Redesigning an antibody Fv against Marinobacter TusB

The surface covered by this binder on TusB, a sulfurtransferase complex subunit from Marinobacter, combines largely hydrophobic strand segments with neighbouring loops and helices that carry several charged side chains.

Target sequence: MTSLHTLHILNKTPGHPRSAACMEALRPGDALLLTENAVLALATSGCRGINIPVYALMPDVKARGLEQNAGEAALVSYPDMVDLTARAQHIISW

Starting Fv: VH: QVQLVQSGAEVKKPGSSVKVSCKASGGSFRRSTISWVRQAPGQGLEWMGGIKHFVGRTNYAQKFQGRVTITADESTSTAYMELSSLRSEDTAVYYCARRDDTGYEPYKGYVWGQGTMVTVSS VL: QSVLTQPPSVSGAPGQRVTISCTGGNSYIGDENDVHWYQQLPGAAPKLLIYGNSNRASGVPDRFSGSQSGTSASLAITGLQADDEADYYCQSVNDEEFLSFFGGGTQLTVL

Predicted structure:
């Protein structure tokens, strides 16, 4: 099982300043979880070039009709999200 | 193309344990769900449990709770199923199956291993 | 006994249509669960035919179709061929709870 240092949880739209700050904070050993309006990044090239694991919360993806846009992102349930947070040494909510 | 290769057939005595391996080759193992399914001779398929490797989440069918342990080693792309306190009723072919959890099409890369015969006899 | 009930056997002549039912009540077939269908030829590992109630897996001919209504799912096979003679299984999958169940299986005989 791969070690997880920081789980970054983002709920802001791709154009939001906090989204830019989140992307700049990503480091090797981290993971990114897209929730709420942050899943809109799947519909753009906003996730292209991210070299750490990217997850998207499936209920939020479904609510916005973005299932076909997931690409390399792993779609996770709420219980999967709980397990991810339990694995992380640190959690940053953006 | 991902292929799953399982460990070889085993003959075990009642009360012992067996550990079956399932090695993925030809693709990414990293964001996979690995399931274990068994089939006793002349019988139907029975889901035993699985592991969502990308989040480390496991679950088991109630029938096997307490006797089965499913693990995975990302560095070797190998999943394991260990069944303890074996009885003659555990004689079966044991299969692993892999679902690719990336993207929208999780069953595009859905594959089964070749099966591992485990015989439990005195 | 399986929580999903399938008929033990069905039969049909070449060219005809058969259906295989899978029933499990609200707890196992409904809004929270997807039904998958598998074909198992003698001596082989199972092969996925239908996932998510009605989606055909890659390479599966369109004469295989799946449907779900209420607490029942169905696999339909049209244009029966001798090579369709096999065992067929339904599977109820709750991905959120990470739990699944297989039906007892149905032996299809092509007469």
């Amino acid at each position: 099982m791969t070690s997880l240092h920081t789980l970054h949880i983002l709920n802001k739209t791709p154009g939001h300043p906090r989204s830019a700050a989140c992307m700049e904070a990503l480091r090797p050993g981290d993971a990114l979880l897209l929730t709420e309006n942050a899943v809109l990044a799947l519909a753009t090239s906003g996730c292209r070039g991210i070299n750490i694991p990217v997850y998207a919360l499936m209920p939020d993806v479904k609510a916005r009709g973005l299932e076909q846009n997931a690409g390399e992102a792993a779609l996770v349930s709420y219980p999967d999200m709980v397990d991810l947070t339990a694995r992380a040494q640190h959690i940053i909510s953006w | 193309q991902v292929q799953l290769v399982q460990s070889g057939a085993e003959v075990k005595k009642p009360g012992s344990s067996v550990k079956v391996s399932c090695k993925a080759s030809g693709g990414s193992f990293r964001r996979s769900t690995i399931s274990w399914v068994r089939q006793a001779p002349g019988q139907g398929l029975e889901w035993m449990g699985g592991i969502k490797h990308f989040v480390g989440r496991t679950n088991y069918a109630q029938k096997f709770q307490g006797r089965v342990t499913i693990t995975a080693d990302e560095s070797t792309s190998t999943a394991y199923m260990e069944l303890s306190s074996l009885r003659s009723e555990d004689t079966a072919v044991y299969y692993c199956a892999r679902r690719d959890d990336t993207g929208y099409e999780p069953y595009k890369g859905y594959v089964w291993g070749q099966g591992t015969m485990v015989t439990v006899s005195s | 006994q399986s929580v999903l009930t399938q008929p033990p056997s069905v039969s049909g002549a070449p060219g005809q249509r058969v259906t295989i039912s899978c029933t499990g009540g609200n707890s196992y077939i409904g809004d929270e669960n997807d039904v998958h269908w598998y074909q198992q030829l003698p001596g082989a590992a199972p092969k996925l035919l239908i996932y998510g109630n009605s989606n055909r897996a890659s390479g599966v001919p369109d004469r295989f179709s799946g449907s779900q209504s209420g607490t029942s799912a169905s696999l339909a096979i049209t244009g029966l061929q001798a090579d369709d003679e096999a065992d067929y299984y339904c599977q109820s999958v709750n991905d959120e709870e990470f739990l699944s169940f297989f039906g007892g299986g149905t032996q299809l005989t092509v007469l």

The structures and outcomes below are all model predictions, and none was tested at the bench. HC and LC mark the binder's heavy and light chains, numbered sequentially rather than by an antibody scheme, and residues without either label belong to TusB. Each candidate was made from, and compared with, the best design so far, called the template.

1. HC Arg31 to Lys in CDR-H1 was paired with HC Phe54 to Leu in CDR-H2. The starting Fv had no reliable pose, so neither old residue had assignable contacts. This variant was predicted to bind about as well as the template, which stayed in place. Its pose was also uncertain, leaving no structural explanation.

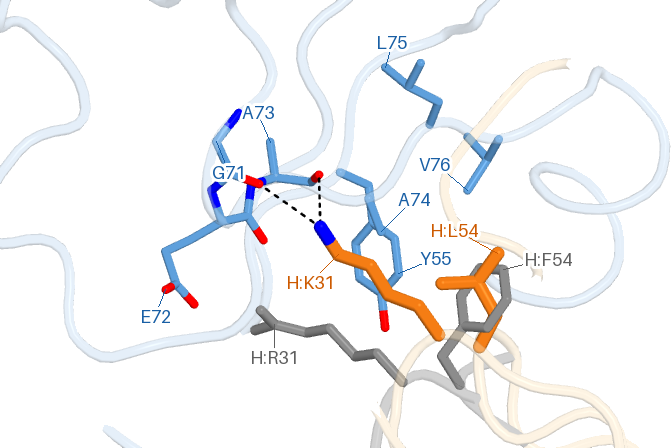
HC Arg31 to Lys and HC Phe54 to Leu, with old side chains gray, new ones orange, and target residues including Tyr55, Glu72 and Ala74 blue. Only one of the repeated predictions is pictured each time, with dashes for its possible hydrogen bonds; the text goes by what most predictions agree on, which may be fewer bonds.

2. HC Phe54 to Trp and HC Arg57 to Lys changed two CDR-H2 residues whose partners were still unknown. This form was modelled to grip TusB less tightly and was dropped. With no dependable pose, the larger ring and the loss of the guanidinium group remained equally plausible causes.

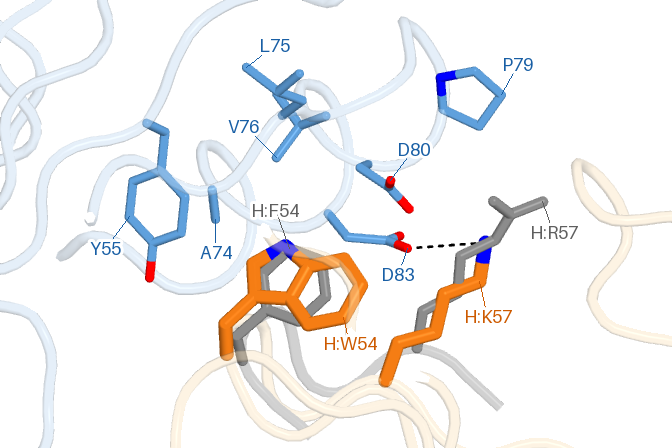
HC Phe54 to Trp and HC Arg57 to Lys, with target Tyr55, Asp80 and Asp83.

3. HC Phe54 to Tyr came with HC Pro106 to Tyr in CDR-H3, again without known starting contacts. The prediction flagged the pair as probably far tighter, and it became the template. A defined pose emerged, with a backbone hydrogen bond between HC Tyr54 and target Tyr55, while HC Tyr106 lay against Met58 and hydrogen-bonded to the Leu75 backbone. Tyrosine's ring and hydroxyl plausibly suited a surface mixing hydrophobic side chains with exposed backbone, though neither substitution was tested alone.

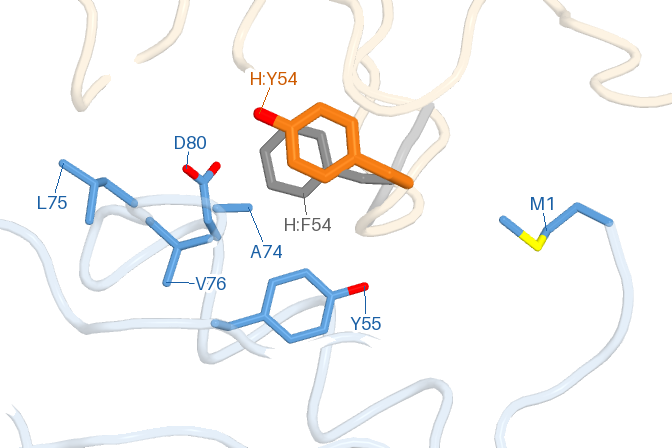
HC Phe54 to Tyr, with target Tyr55, Val76 and Asp80.

4. HC Val55 to Gln and HC Arg57 to Tyr altered CDR-H2 where it met a target helix. The valine had rested on Asp80, and the arginine had touched Pro79 and formed salt bridges with Asp80 and Asp83. The variant was expected to bind far less avidly and was discarded. It could no longer be placed reliably, perhaps because the acidic helix had lost a positive partner, a compact packing partner, or both.

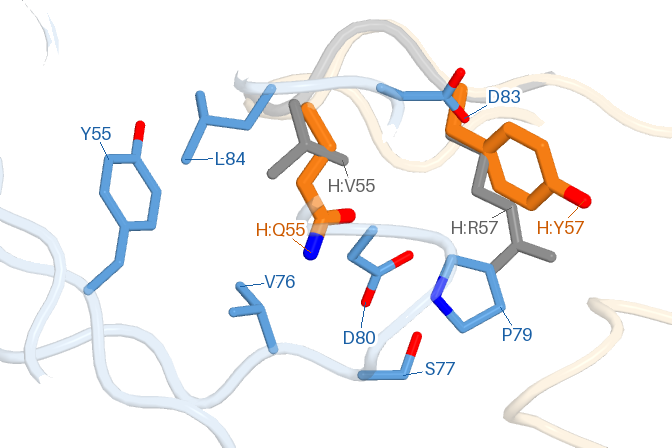
HC Val55 to Gln and HC Arg57 to Tyr, laid onto the template's pose beside target Pro79, Asp80 and Asp83.

5. HC Tyr54 to Trp replaced the residue hydrogen-bonded to Tyr55, and HC Gly56 to Arg replaced one that grazed Asp83 and Arg87. The computed grip was weaker, so the template stood. No trustworthy pose remained. The indole may have been too bulky, or the arginine poorly suited to a spot near positively charged Arg87.

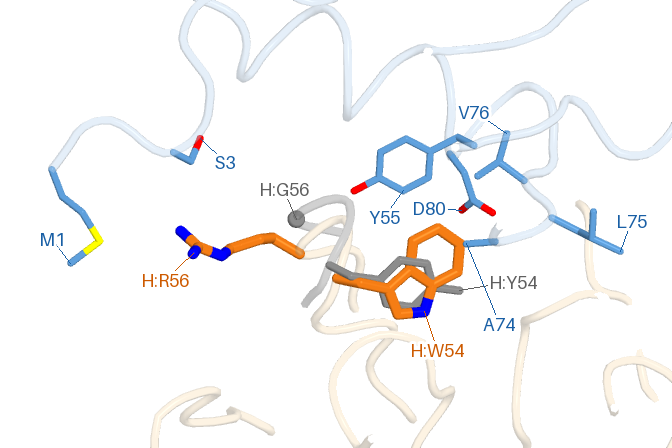
HC Tyr54 to Trp and HC Gly56 to Arg, with target Met1, Tyr55 and Asp80.

6. HC Asp101 to Asn neutralized a CDR-H3 residue with no consistent target contact. The model marked it as probably looser, and it was not adopted. HC Asn101 formed a main-chain hydrogen bond with Leu75, but HC Tyr106 lost its own bond to that residue, some packing on Asp80 and Glu67 disappeared, and LC Asp95 approached the similarly charged Asp80. Those costs may have outweighed the new bond and added packing on Val76 and Gly71.

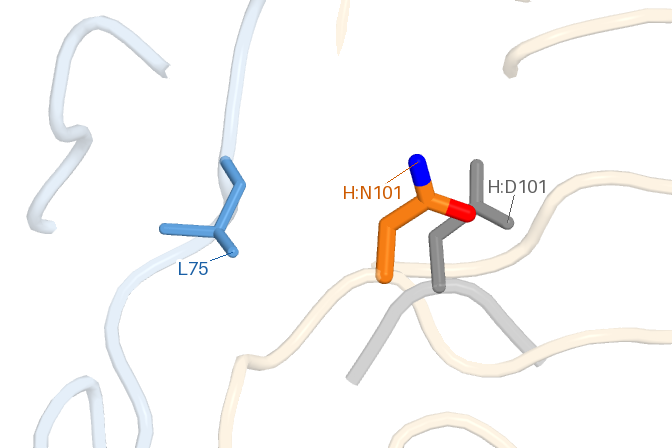
HC Asp101 to Asn, with target Leu75.

7. HC Gly103 to Val and HC Tyr104 to Phe were both in CDR-H3. The glycine had skimmed Ala70, Gly71, Ala73 and Leu75, while the tyrosine had leaned on Glu67 and Gln68. Binding was predicted to be far less avid, and the candidate was rejected. The pose became uncertain. A branched side chain may not have fitted so close to the target loop, although the missing hydroxyl could also have mattered.

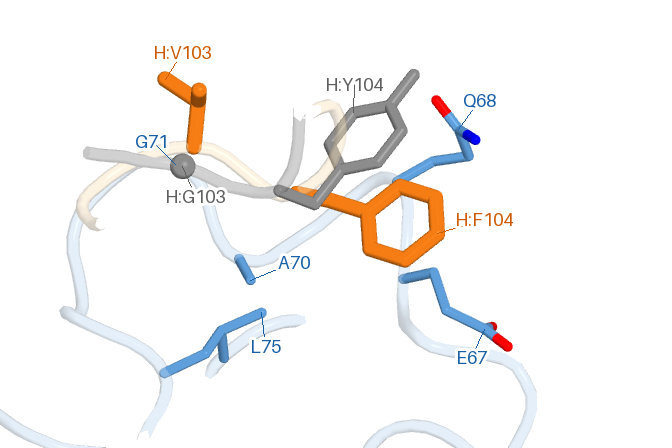
HC Gly103 to Val and HC Tyr104 to Phe, with target Glu67, Gln68 and Gly71.

8. HC Arg31 to Phe was combined with HC Asp101 to Asn. The arginine had touched Ala74 and hydrogen-bonded to the Glu72 backbone, while the aspartate had no regular partner. This form was modelled to grip more tightly and became the template. HC Phe31 settled against Pro53, Tyr55 and Ala74, and HC Asn101 again paired with the Leu75 backbone. Since the asparagine alone had been unfavorable in candidate 6, the gain pointed to the phenylalanine, probably through covering that hydrophobic patch.

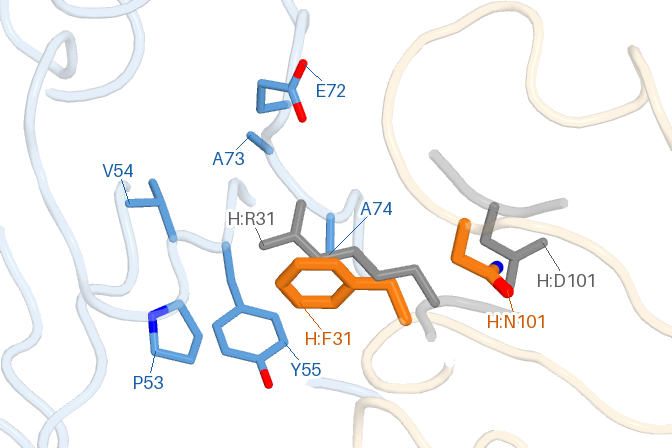
HC Arg31 to Phe and HC Asp101 to Asn, with target Pro53, Tyr55 and Ala74.

9. HC Gly56 to Glu and HC Arg57 to Asn replaced a glycine brushing Met1 and Arg87 and the arginine bridging to Asp80 and Asp83. The prediction flagged them as probably far looser, and neither was kept. No reliable pose survived. Removing a positive charge while adding a negative one likely made CDR-H2 a poor match for those aspartates.

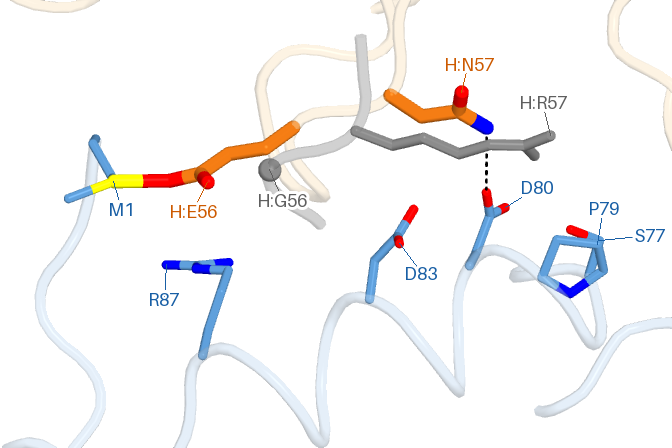
HC Gly56 to Glu and HC Arg57 to Asn, with target Asp80, Asp83 and Arg87.

10. HC Arg57 to Ala changed the same salt-bridging residue, and HC Gly103 to Pro changed a glycine whose backbone now bonded to those of Gly71 and Ala73. The variant was expected to bind far less avidly and was set aside. Its placement was unresolved. Alanine cannot form a salt bridge, and proline restricts the backbone and lacks an amide hydrogen, so either could have been responsible.

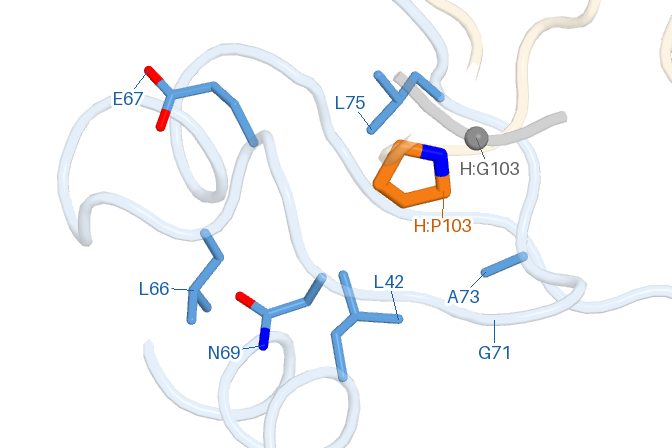
HC Gly103 to Pro, with target Gly71, Ala73 and Leu75.

11. HC Val55 to His and HC Gly56 to Trp enlarged a valine sitting on Asp80 and Leu84 and the glycine near Met1 and Arg87. The modelled grip was less tight, and the template remained. The pose shifted, with HC Trp56 covering Tyr55, Leu84 and Arg87 and HC His55 only grazing Arg87. HC Tyr54 lost its Tyr55 bond and Val76 contact, suggesting that the added bulk displaced a useful neighbour.

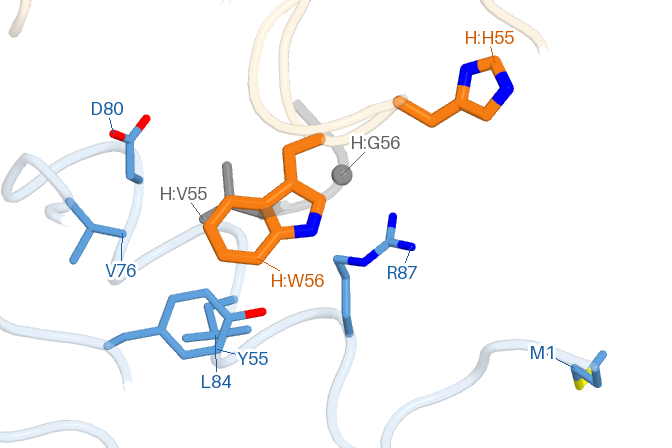
HC Val55 to His and HC Gly56 to Trp, with target Tyr55, Leu84 and Arg87.

12. HC Phe31 to Leu and HC Asn101 to Tyr exchanged the ring on Pro53, Tyr55 and Ala74 and the residue paired with Leu75. The model called this probably far looser, and it was dropped. HC Tyr101 kept the main-chain bond, but HC Leu31 scarcely reached Glu72 and Ala74, and HC Tyr54 lost its hold on Tyr55 and Val76. Leucine seemed unable to replace the flat ring, though the new tyrosine may have contributed.

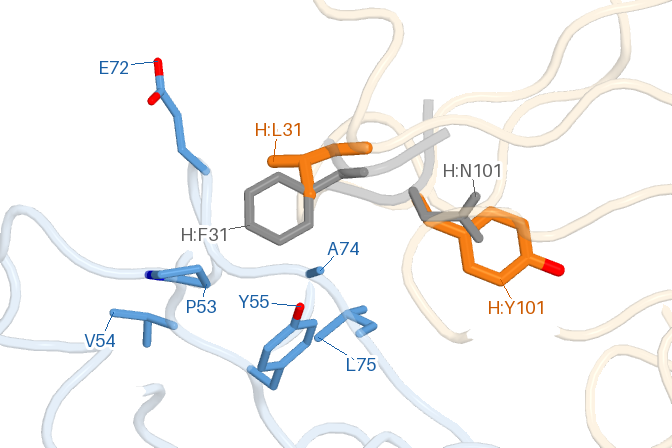
HC Phe31 to Leu and HC Asn101 to Tyr, with target Pro53, Tyr55, Ala74 and Leu75.

13. HC Tyr107 to Arg in CDR-H3 accompanied LC Glu96 to Asp in CDR-L3. The tyrosine had no stable contact, and the glutamate had rested on Pro79. The variant was predicted to bind more avidly and became the template. HC Arg107 sat near the likewise positive Lys62, and LC Asp96 only brushed Ser77 and Pro79, so neither explained the gain directly. A new main-chain bond between HC Tyr104 and Gly71 may have helped.

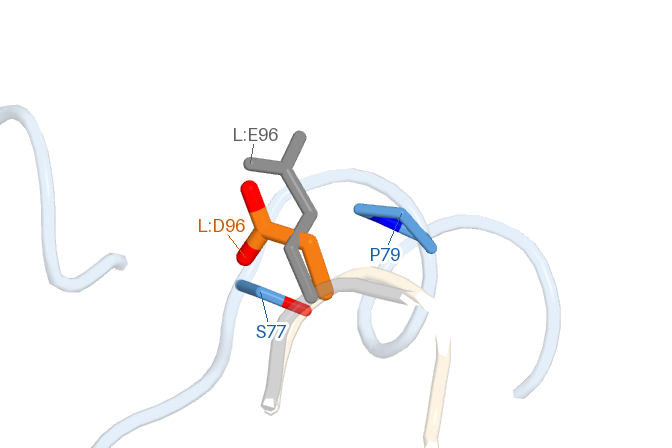
LC Glu96 to Asp, with target Ser77 and Pro79.

14. LC Asp96 to Tyr changed only the residue lightly touching Ser77 and Pro79. This form was computed to grip more tightly and was carried forward. LC Tyr96 packed against Pro79. Aromatic faces often pair well with proline rings, and removing a negative charge near the acidic helix may also have helped.

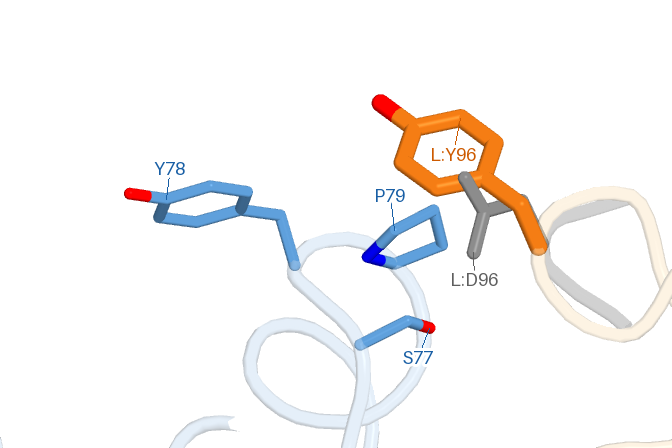
LC Asp96 to Tyr, with target Ser77, Tyr78 and Pro79.

15. HC Phe31 to Tyr added a hydroxyl to the ring on Pro53, Tyr55 and Ala74, while HC His53 to Pro replaced a CDR-H2 contact with Met1. The prediction was probably looser binding, so the template held. HC Tyr31 no longer packed on target Pro53, and HC Pro53 left Met1 for a glancing contact with Arg87. Either loss could have accounted for the result.

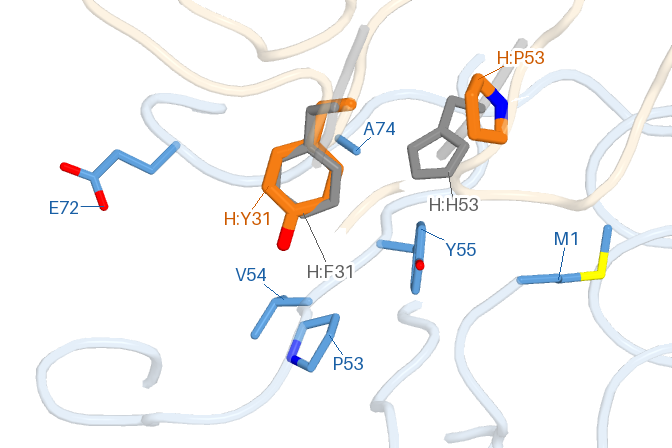
HC Phe31 to Tyr and HC His53 to Pro, with target Met1, Pro53 and Tyr55.

16. HC Phe31 to Tyr was paired with LC Tyr96 to Asp, changing the rings on the Tyr55 patch and on Pro79. The variant was expected to bind less avidly and was not kept. HC Tyr31 hydrogen-bonded to the Val54 backbone but lost Tyr55, LC Asp96 still touched Pro79, and HC Arg57 lost its salt bridge to Asp80. Reversing candidate 14 probably explained at least part of the decline.

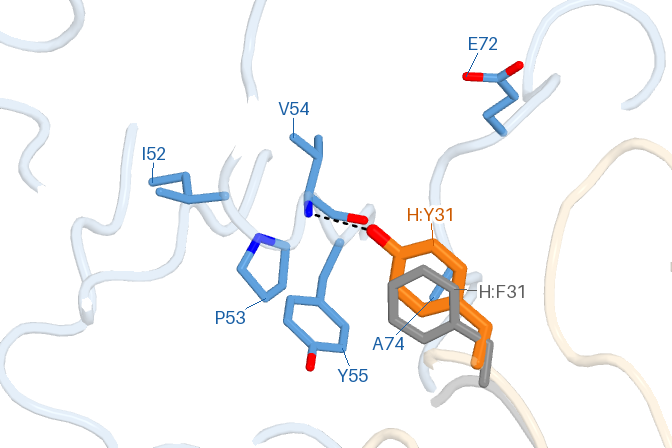
HC Phe31 to Tyr, with target Pro53, Val54, Tyr55 and Ala74.

17. HC His53 to Met and HC Arg107 to Tyr replaced the histidine on Met1 and an arginine that by now had no persistent contact. The modelled grip weakened, leaving the template unchanged. HC Met53 found no steady partner, while HC Tyr107 lay against Glu67 and Leu75. That added packing apparently did not offset the losses, which included the salt bridge from HC Arg57 to Asp80.

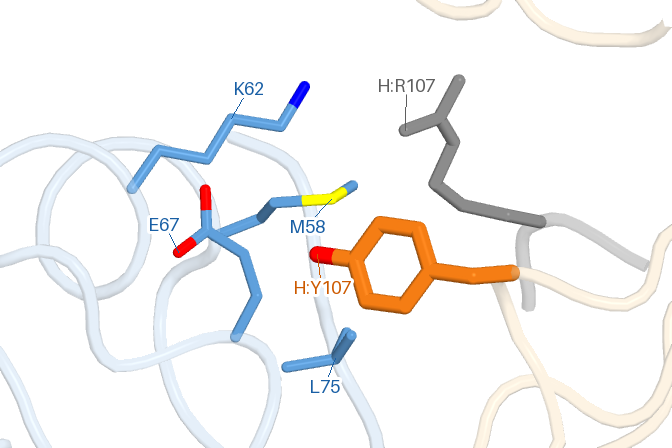
HC Arg107 to Tyr, with target Lys62, Glu67 and Leu75.

18. HC His53 to Leu changed the Met1 contact, and HC Glu105 to Gly removed a CDR-H3 side chain with no regular partner. The model flagged the pair as probably tighter, and it became the template. HC Leu53 stayed on Met1, HC Gly105 remained unengaged, HC Tyr54 gained packing and a hydrogen bond with Asp80, and HC Val55 reached Asp83. Candidate 17 had shown those same gains, so they were not a sufficient explanation. Keeping Met1 covered or shedding a negative charge near an acidic surface may have made the difference.

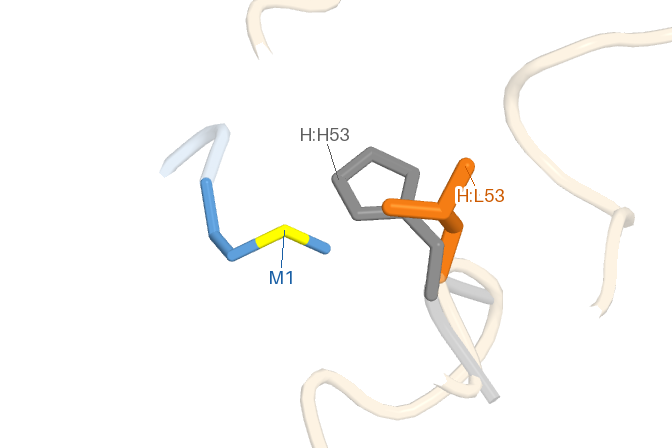
HC His53 to Leu, with target Met1.

Candidate 18 was the best design overall, with a confidently modelled interface and far stronger predicted binding than the start. Its substituted residues were HC Phe31, HC Leu53, HC Tyr54, HC Asn101, HC Gly105, HC Tyr106, HC Arg107 and LC Tyr96.

Final Fv: VH: QVQLVQSGAEVKKPGSSVKVSCKASGGSFRFSTISWVRQAPGQGLEWMGGIKLYVGRTNYAQKFQGRVTITADESTSTAYMELSSLRSEDTAVYYCARRDNTGYGYRKGYVWGQGTMVTVSS VL: QSVLTQPPSVSGAPGQRVTISCTGGNSYIGDENDVHWYQQLPGAAPKLLIYGNSNRASGVPDRFSGSQSGTSASLAITGLQADDEADYYCQSVNDYEFLSFFGGGTQLTVL

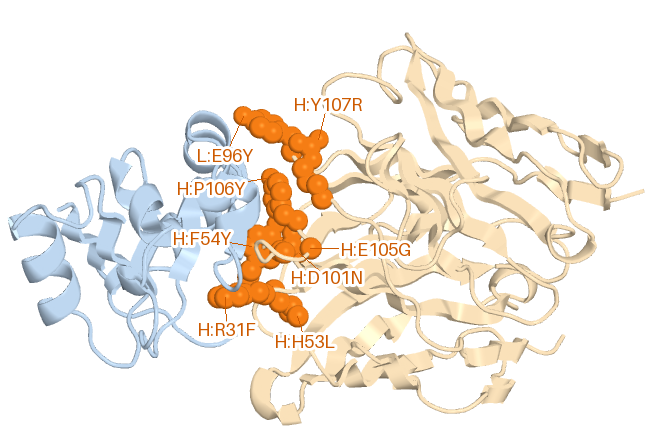
The whole final complex, with TusB pale blue, the binder pale orange, and side chains that differ from the start as orange spheres.

Against this target, the predictions favored aromatic rings on the hydrophobic patches. The clearest cases were HC Phe31 on Pro53, Tyr55 and Ala74, and LC Tyr96 on Pro79. HC Tyr54 by Tyr55, Val76 and Asp80 and HC Tyr106 on Met58 and Leu75 were supported as a pair. The models also favored positive charge facing Asp80 and Asp83, supplied by HC Lys52 and HC Arg57, with aliphatic HC Leu53 and HC Val55 nearby. In CDR-H3 they favored a close backbone fit along Gly71 to Leu75, made by HC Asn101 through HC Tyr104 with glycine at HC position 103.

The changes to avoid were replacing HC Arg57, enlarging HC Val55, HC Gly56 or HC Gly103, putting tryptophan at HC position 54, and trading HC Phe31 for leucine or tyrosine. Each of those warnings came from paired substitutions, so the individual costs remained uncertain.